Editing a nanobody against a bacterial DUF6429 protein

The starting design is a 119-residue nanobody that lays all three of its binding loops, and a little framework, against a bacterial DUF6429 domain-containing protein. Every structure and binding effect described here comes from computation, not measurement. Residues are numbered sequentially along each chain, not by an antibody scheme.

Target sequence: MDKIKDEDSVQISNAKIDAKDALEELTLMLLYLTRFYFDNYCKKENIFSSWKSYDFDTLNKLDDADFIIQSRRSYKIKSVTLTDSGVEKARELLAKYGIEEKTQS

Starting nanobody: QVKLQESGGGLVQPGESLTLSCAVSVRNFKYYELGWYRQAPGKQREMVASILYEGYTDYLDSVKGRFTVSRDNTKNTVKLQMNSLKPEDTAIYYCNAYITRKRKEYDYWGQGTQVTVSS

In silico complex, binder last:
């Protein structure tokens, strides 16, 4: 070990994601990882759905960020739709957390 | 500059069929909830059929089994196949396109097309 050191080689940062921000990120990743197509029409159109079994306020924040679409009219709908920006953000988050998807051909 | 243009209305005899079509000029049509509503003279407008971007359909009880809603995201159209028409189906039929984005609601309506089933 010489002069190029490492006096700052390992430092534990106190910079941590806030719990509310983590909940939003984790929820978006869960929505993405559990995504499905309702039918062949959705598959053809690349419309991803995901069940909304998560915190209501968190889903609303993802909606505000335009990552999901929630129907306000149809109360029977138990799913949300991922937008293109929601999919892109989810993929970015997976990379940030080191989560590998299977390779798509 | 959203425009909804209905077509296919007309006068028919009981038991006959009609197909209504609506061209919807929007971006990202595949994410819209689409539907058909009707209003007879002296009555409130009522939902007849809806089809969501997730493929879920819902129908007014009195038209179930006779009417079928469908959409074509390539042509930005929504259709209502109306079979076994009855005089009670006589109304102005309106196309509707609805979306919620960033928790804001956008609700667009066509001008309507008359369907008359002779008594």
């Amino acid at each position: 070990m010489d002069k190029i050191k490492d006096e700052d080689s390992v430092q534990i940062s106190n910079a941590k994601i806030d719990a509310k921000d983590a909940l939003e990120e984790l929820t978006l990743m869960l929505l993405y990882l559990t995504r499905f197509y309702f039918d062949n029409y959705c598959k053809k159109e690349n419309i991803f759905s995901s069940w909304k079994s998560y915190d209501f306020d968190t889903l609303n924040k993802l909606d505000d960020a335009d990552f999901i679409i929630q129907s306000r009219r149809s109360y029977k709908i138990k799913s949300v739709t991922l937008t293109d920006s929601g999919v892109e953000k989810a993929r970015e988050l997976l990379a940030k957390y080191g989560i590998e998807e299977k390779t798509q051909s | 500059q959203v425009k909804l243009q209905e077509s296919g209305g007309g006068l028919v005899q009981p038991g006959e069929s009609l197909t209504l079509s609506c061209a919807v000029s929007v971006r990202n049509f595949k994410y819209y909830e689409l539907g058909w509503y009707r209003q007879a003279p002296g009555k409130q407008r009522e939902m007849v059929a809806s089809i969501l971007y997730e493929g879920y359909t819902d129908y007014l009880d009195s038209v179930k089994g006779r009417f079928t809603v469908s959409r074509d995201n390539t042509k930005n159209t929504v259709k209502l196949q109306m079979n076994s028409l009855k005089p009670e189906d006589t109304a102005i039929y309106y196309c509707n396109a609805y979306i919620t984005r960033k928790r804001k609601e956008y609700d667009y309506w066509g001008q309507g097309t008359q369907v008359t089933v002779s008594s």

The nanobody's CDR3 loop faces an acidic patch, where R101 forms a salt bridge with the target's D66 and R103 forms one with D64. Other CDR3 residues meet the target's R72 and R73. CDR1 reaches the target's I47, I69, S71 and T81, while CDR2 lies against its F38, I77 and S79. Two framework residues touch the target's Y41. Each mutant is made from the best design so far and compared with it.

The first mutant, T100→I in CDR3, is predicted to be very harmful. Threonine rests against the target's R72, but with isoleucine the nanobody cannot be placed on the target with confidence. The edit trades a hydroxyl for greasy bulk, which may be awkward beside a charged residue, though there is no reliable structure to check that against.

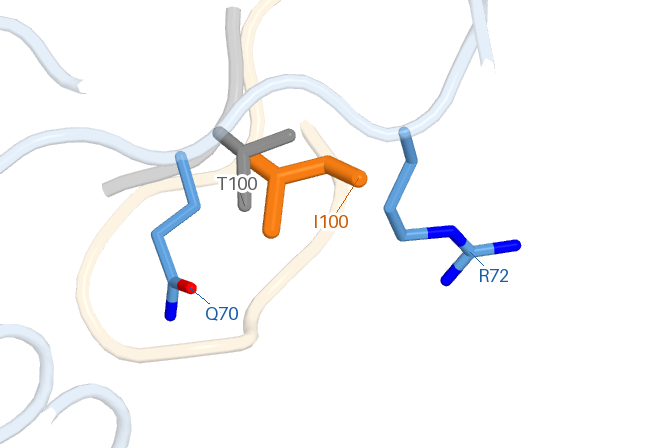
T100→I beside the target's Q70 and R72, with the old side chain gray, the new one orange and target residues blue. Each close-up shows one of several predicted models, with close polar atoms joined by dashes; the discussion ignores those that don't recur across predictions.

E54→N, in CDR2, is predicted to be harmless, leaving binding about where it was. Glutamate lies against the target's F38 and hydrogen-bonds to S79. The shorter, neutral asparagine keeps the first contact and loses the second, so that bond seems dispensable at this stage. With no gain, the edit is not kept.

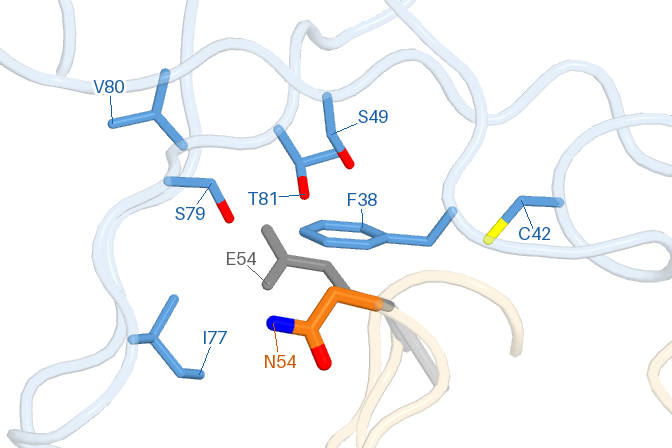
E54→N among target residues including F38, I77 and S79.

Combining E54→N with R103→G gives a poorer predicted binder. The nanobody's R103 normally lies along the target's N60, D63, D64 and R72, with a salt bridge to D64 and a hydrogen bond to D63 involving the backbone. Glycine removes the whole side chain, and the mutant's position on the target becomes uncertain. Since E54→N alone made little difference, losing the arginine is the likely cause.

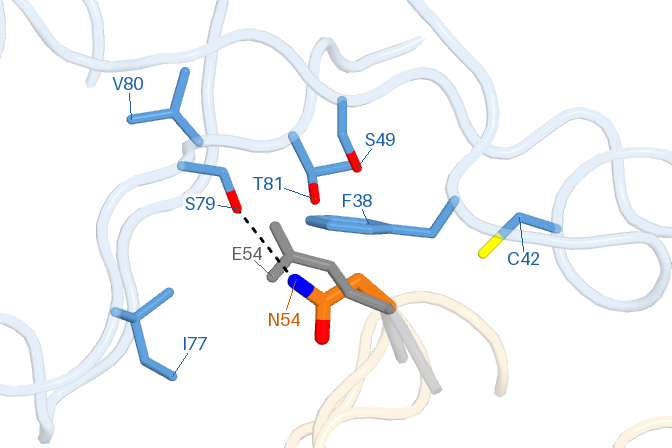
The E54→N edit of this pair, near the target's F38, I77 and S79.

With R103→K alone, predicted affinity decreases sharply. Lysine preserves the positive charge that complements the target's D63 and D64, yet again no trustworthy binding arrangement emerges. Charge is apparently not enough. Arginine's flat guanidinium group offers more surface and more hydrogen-bond donors than lysine's amine, and this patch may need them.

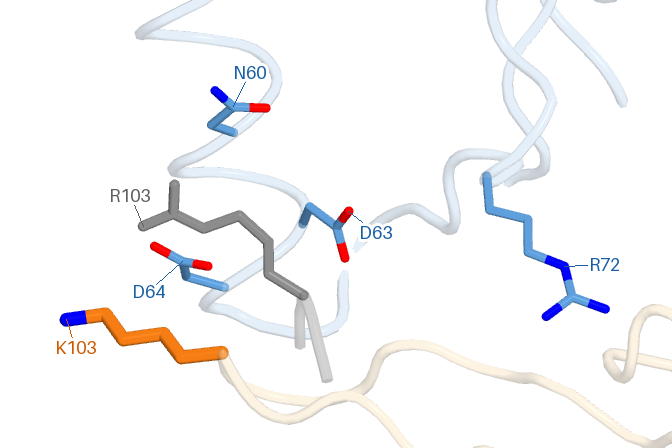
R103→K with the target's N60, D63, D64 and R72.

The pair K30→Y and Y53→Q is predicted to improve binding. In CDR1, lysine touched the target's I47 and hydrogen-bonded to the backbone of E45, whereas tyrosine settles against Y41, C42 and I47, a largely nonpolar surface that suits a ring. In CDR2, position 53 gives up its contact with the target's T81, and the glutamine only grazes I77. The nanobody's E33 and N73 also lose hydrogen bonds, to the target's S74 and Y41 respectively. The new ring is a plausible source of the gain, but neither edit is tested alone. Both go forward as the best design so far.

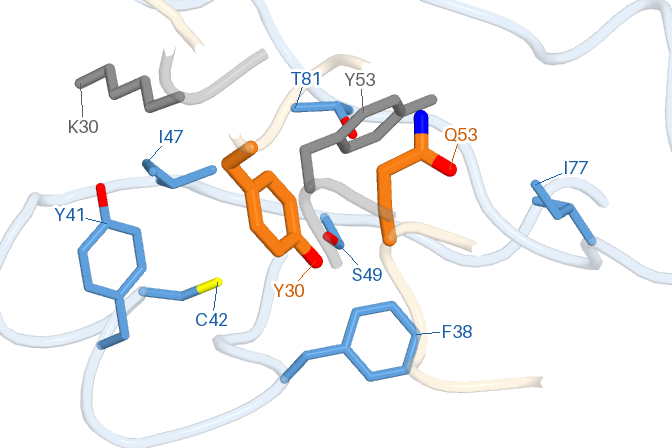
K30→Y and Y53→Q, with target residues including Y41, C42, I47, I77 and T81.

Y98→M together with R101→K, both in CDR3, is predicted to be harmful. Methionine still leans on the target's R73 but lacks the hydrogen bond that tyrosine now makes to that residue's backbone. Arginine at 101 paired with the target's D66 and rested on I69, while lysine scarcely reaches D66. The nanobody's R103 also loses its bond to D63, and a new contact between its E33 and the target's R73 does not make up the difference.

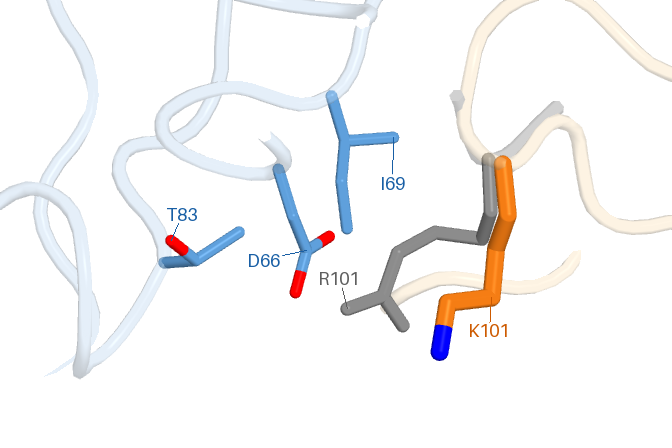
The R101→K edit of this pair, by the target's D66, I69 and T83.

On its own, R101→K is also predicted to impair binding. Both the salt bridge to the target's D66 and the contact with I69 disappear, leaving only a glancing touch on D63. This edit could therefore account for the previous result without any help from Y98→M.

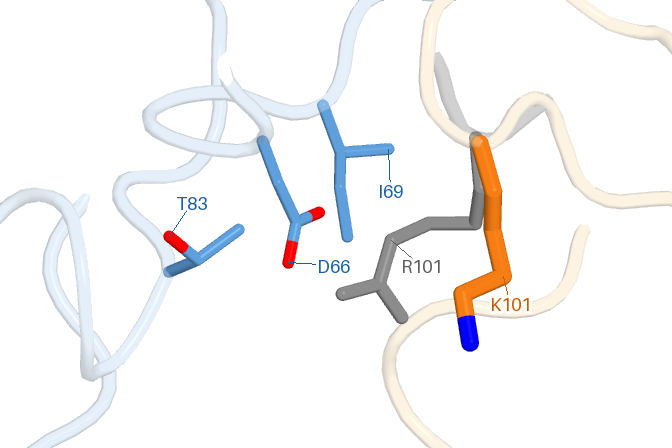
R101→K with the target's D66, I69 and T83.

When L52→K accompanies R101→K, predicted affinity decreases. Leucine at 52, in CDR2, touched the target's I77. Lysine keeps that contact and adds S74, and the nanobody's Y56 also comes to rest on I77. This time K101 does form the salt bridge to the target's D66, but it still misses I69. All three mutants with lysine at 101 lack that nonpolar contact, which suggests that arginine's value lies in covering I69 as well as in its charge.

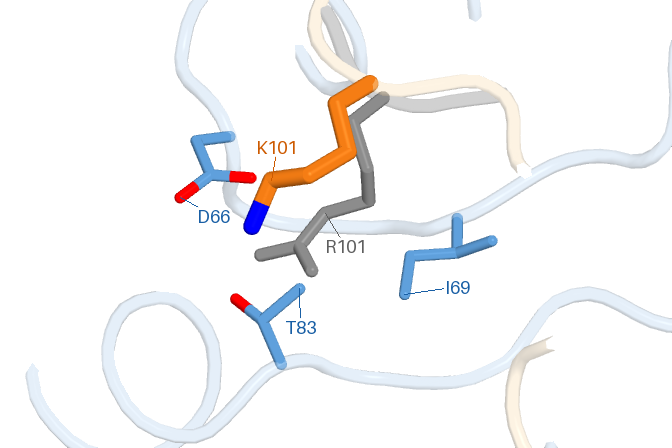
The R101→K edit of this pair, near the target's D66, I69 and T83.

The mutant with L52→A and R103→Y is a poorer predicted binder. Alanine is too short to do more than brush the target's S71 and I77. Tyrosine at 103 keeps only a contact with D64, and has no positive charge to offer it. The nanobody shifts, so that its CDR1 gains contacts with the target's T81, T83 and D84 while its N96, Y98 and T100 lose theirs with R72 and R73. Either edit could contribute, as both thin out existing contacts.

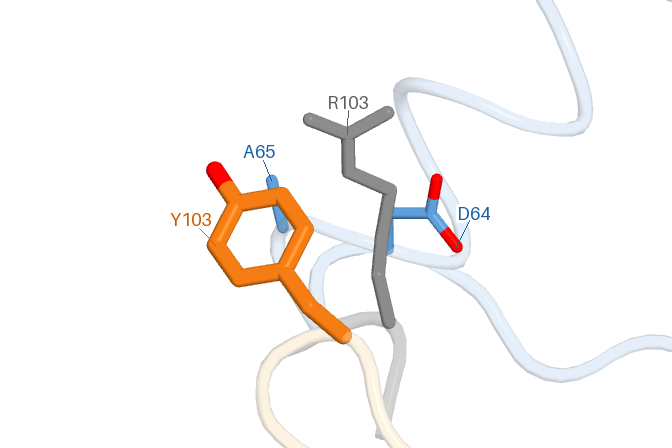
R103→Y near the target's D64 and A65, with the old binder laid onto the new pose.

L52→Y alone is predicted to be helpful. Where leucine reached only the target's I77, tyrosine spans I77 and R73, and an aromatic ring is a good partner for both a branched hydrocarbon and an arginine. The neighbourhood rearranges too. The nanobody's E33 now sits against the target's S71 and holds R72 through a salt bridge and a bond to its backbone, while N96 and Y98 let go of the target's R73 and T100 lets go of R72. The gain may come from the ring, the rearrangement or both. Y52 joins Y30 and Q53 in the best design so far.

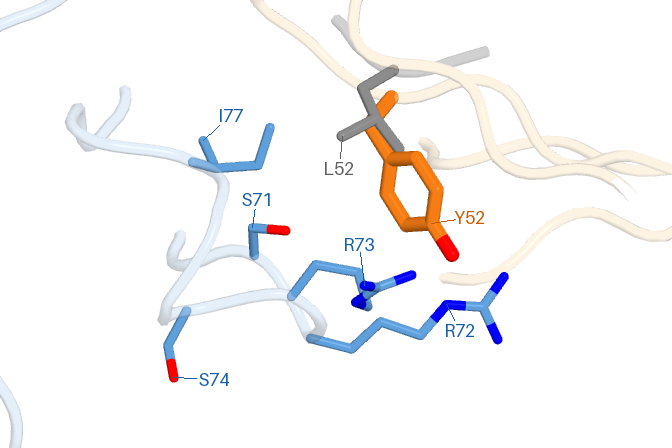
L52→Y with the target's S71, R72, R73, S74 and I77.

Predicted affinity decreases with E33→Q and E54→M. Neutral glutamine at 33 loses the salt bridge to the target's R72 and the hydrogen bonds around it, keeping only faint contact with S71 and R73. At 54, glutamate had by now been bonding to the target's S79 side chain and the backbone of K78 and S79. Methionine stays against F38 and I77 but makes none of those bonds. The target's R73 also trades the nanobody's Y52 and D58 for N96 and Y98. Two polar anchors go at once, so the cost cannot be divided between them.

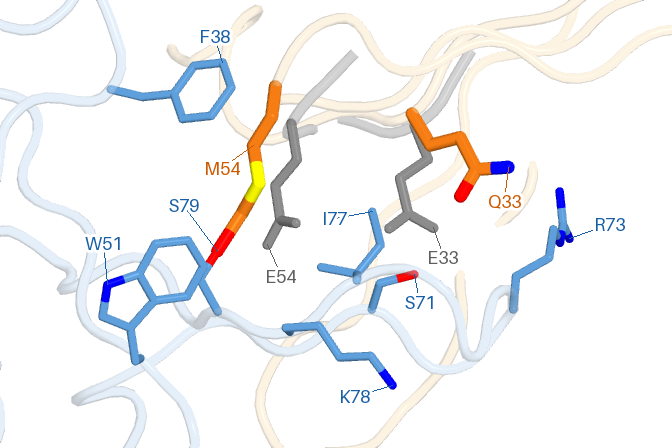
E33→Q and E54→M, with target residues including F38, S71, R73, K78 and S79.

Y31→L, in CDR1, is predicted to impair binding. Leucine touches the same target residues as tyrosine, I69 and T81, so the contacts do not explain the loss. The broader ring may simply cover that surface better.

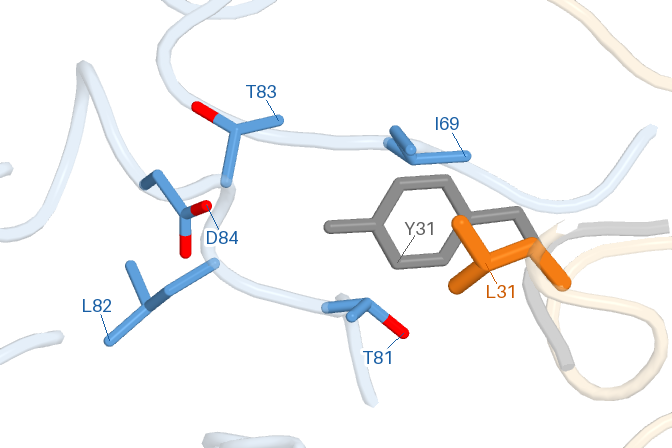
Y31→L beside the target's I69, T81, L82, T83 and D84.

Making R101→Y and R103→L together yields a much poorer predicted binder. The salt bridges to the target's D66 and D64 both vanish. Y101 finds no lasting partner, and L103 merely touches D64. The nanobody shifts, its E33 switching from the target's R72 to R73 and its Y52 leaving R73 for S74. Two uncharged, largely nonpolar side chains seem a bad match for a cluster of aspartates.

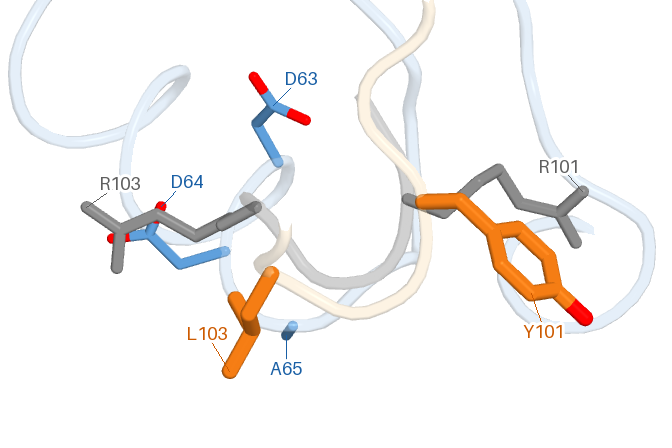
R101→Y and R103→L near the target's D63, D64 and A65, with the old binder laid onto the new pose.

E54→V with R103→Q is predicted to be very harmful. Valine keeps the contacts with the target's F38 and I77 but drops the hydrogen bonds to K78 and S79. Glutamine imitates arginine fairly well, staying against the target's N60, D63 and D64, but an ordinary hydrogen bond replaces the salt bridge to D64, and another forms to R72. Elsewhere, the nanobody's E33 and D58 lose their salt bridges to the target's R72 and R73. The lost charge pairs may explain the drop, although neither edit can be singled out.

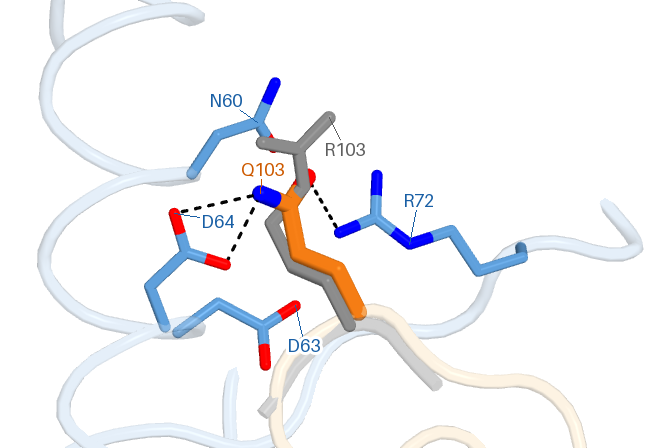
The R103→Q edit of this pair, with the target's N60, D63, D64 and R72.

With Y56→Q, in CDR2, predicted affinity decreases. The tyrosine ring lies across the target's K76 and I77, whereas glutamine hardly meets I77. The nanobody's D58 gains a salt bridge to K76, but its E33 releases the target's R72 and its Y52 slips from R73 to S74. The ring at 56 thus appears to support the surrounding arrangement as well as making contacts of its own.

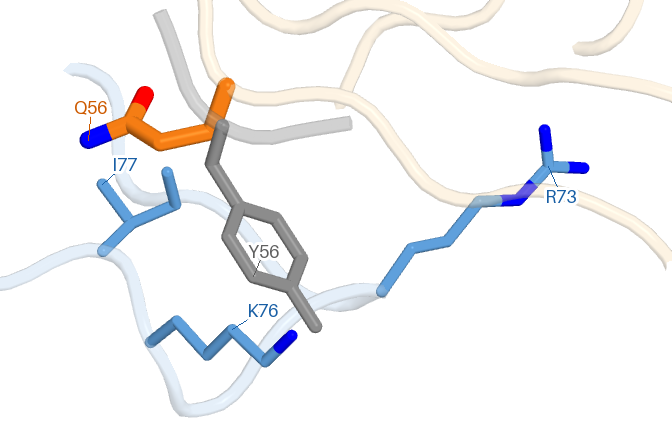
Y56→Q by the target's R73, K76 and I77.

The charge reversal E54→K is predicted to be harmful. Glutamate's contacts with the target's F38 and I77 and its bonds to K78 and S79 give way to a marginal touch on D39. The nanobody moves, and its E33 loses its hydrogen bonds to the target's S71 and R72. Lysine cannot accept hydrogen bonds as glutamate does, and its charge may be unwelcome near the target's K76 and K78.

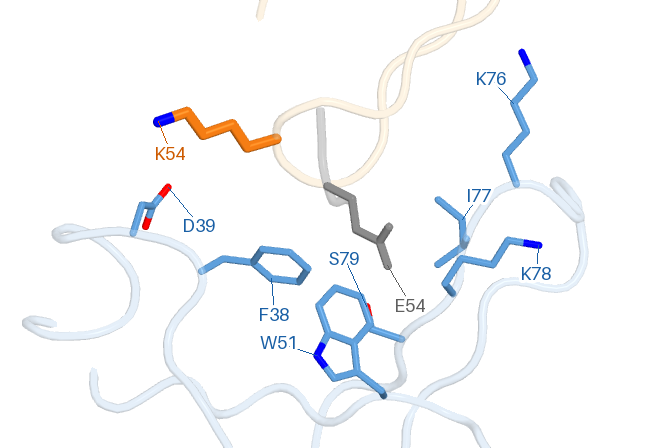
E54→K among target residues including F38, D39, K76, K78 and S79.

The best design overall carries K30→Y, L52→Y and Y53→Q. It is a much better predicted binder than the starting design, and its interface is modelled with confidence.

Final nanobody: QVKLQESGGGLVQPGESLTLSCAVSVRNFYYYELGWYRQAPGKQREMVASIYQEGYTDYLDSVKGRFTVSRDNTKNTVKLQMNSLKPEDTAIYYCNAYITRKRKEYDYWGQGTQVTVSS

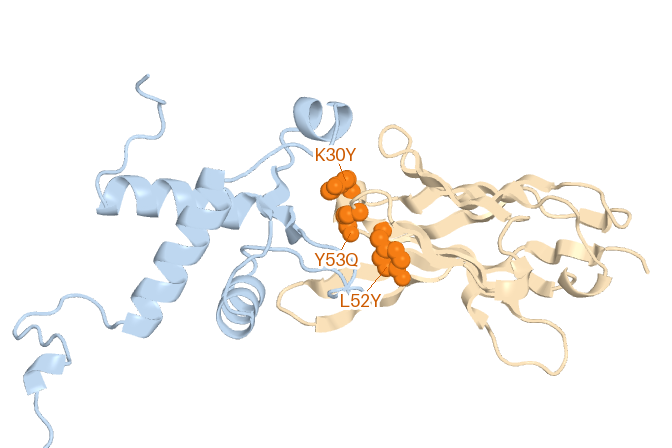
The final complex, with the target pale blue, the nanobody pale orange and side chains that differ from the start as orange spheres.

For this target, the predictions favor arginines at nanobody positions 101 and 103, facing the target's D63, D64 and D66, with R101 also covering I69. They favor tyrosine at 31 against the target's I69 and T81, at 52 against R73 and I77, and at 56 against K76 and I77. Tyrosine at 30 fits the target's Y41, C42 and I47, though it shares its credit with Q53. The preferred design also keeps the acidic E33 and D58 opposite the target's R72 and R73, and a hydrogen-bond acceptor at 54 beside K78 and S79, where asparagine was tolerated in the starting design.

The predictions argue against replacing either of those nanobody arginines, even with lysine, and against isoleucine at 100, leucine at 31, glutamine at 56 or a positive charge at 54.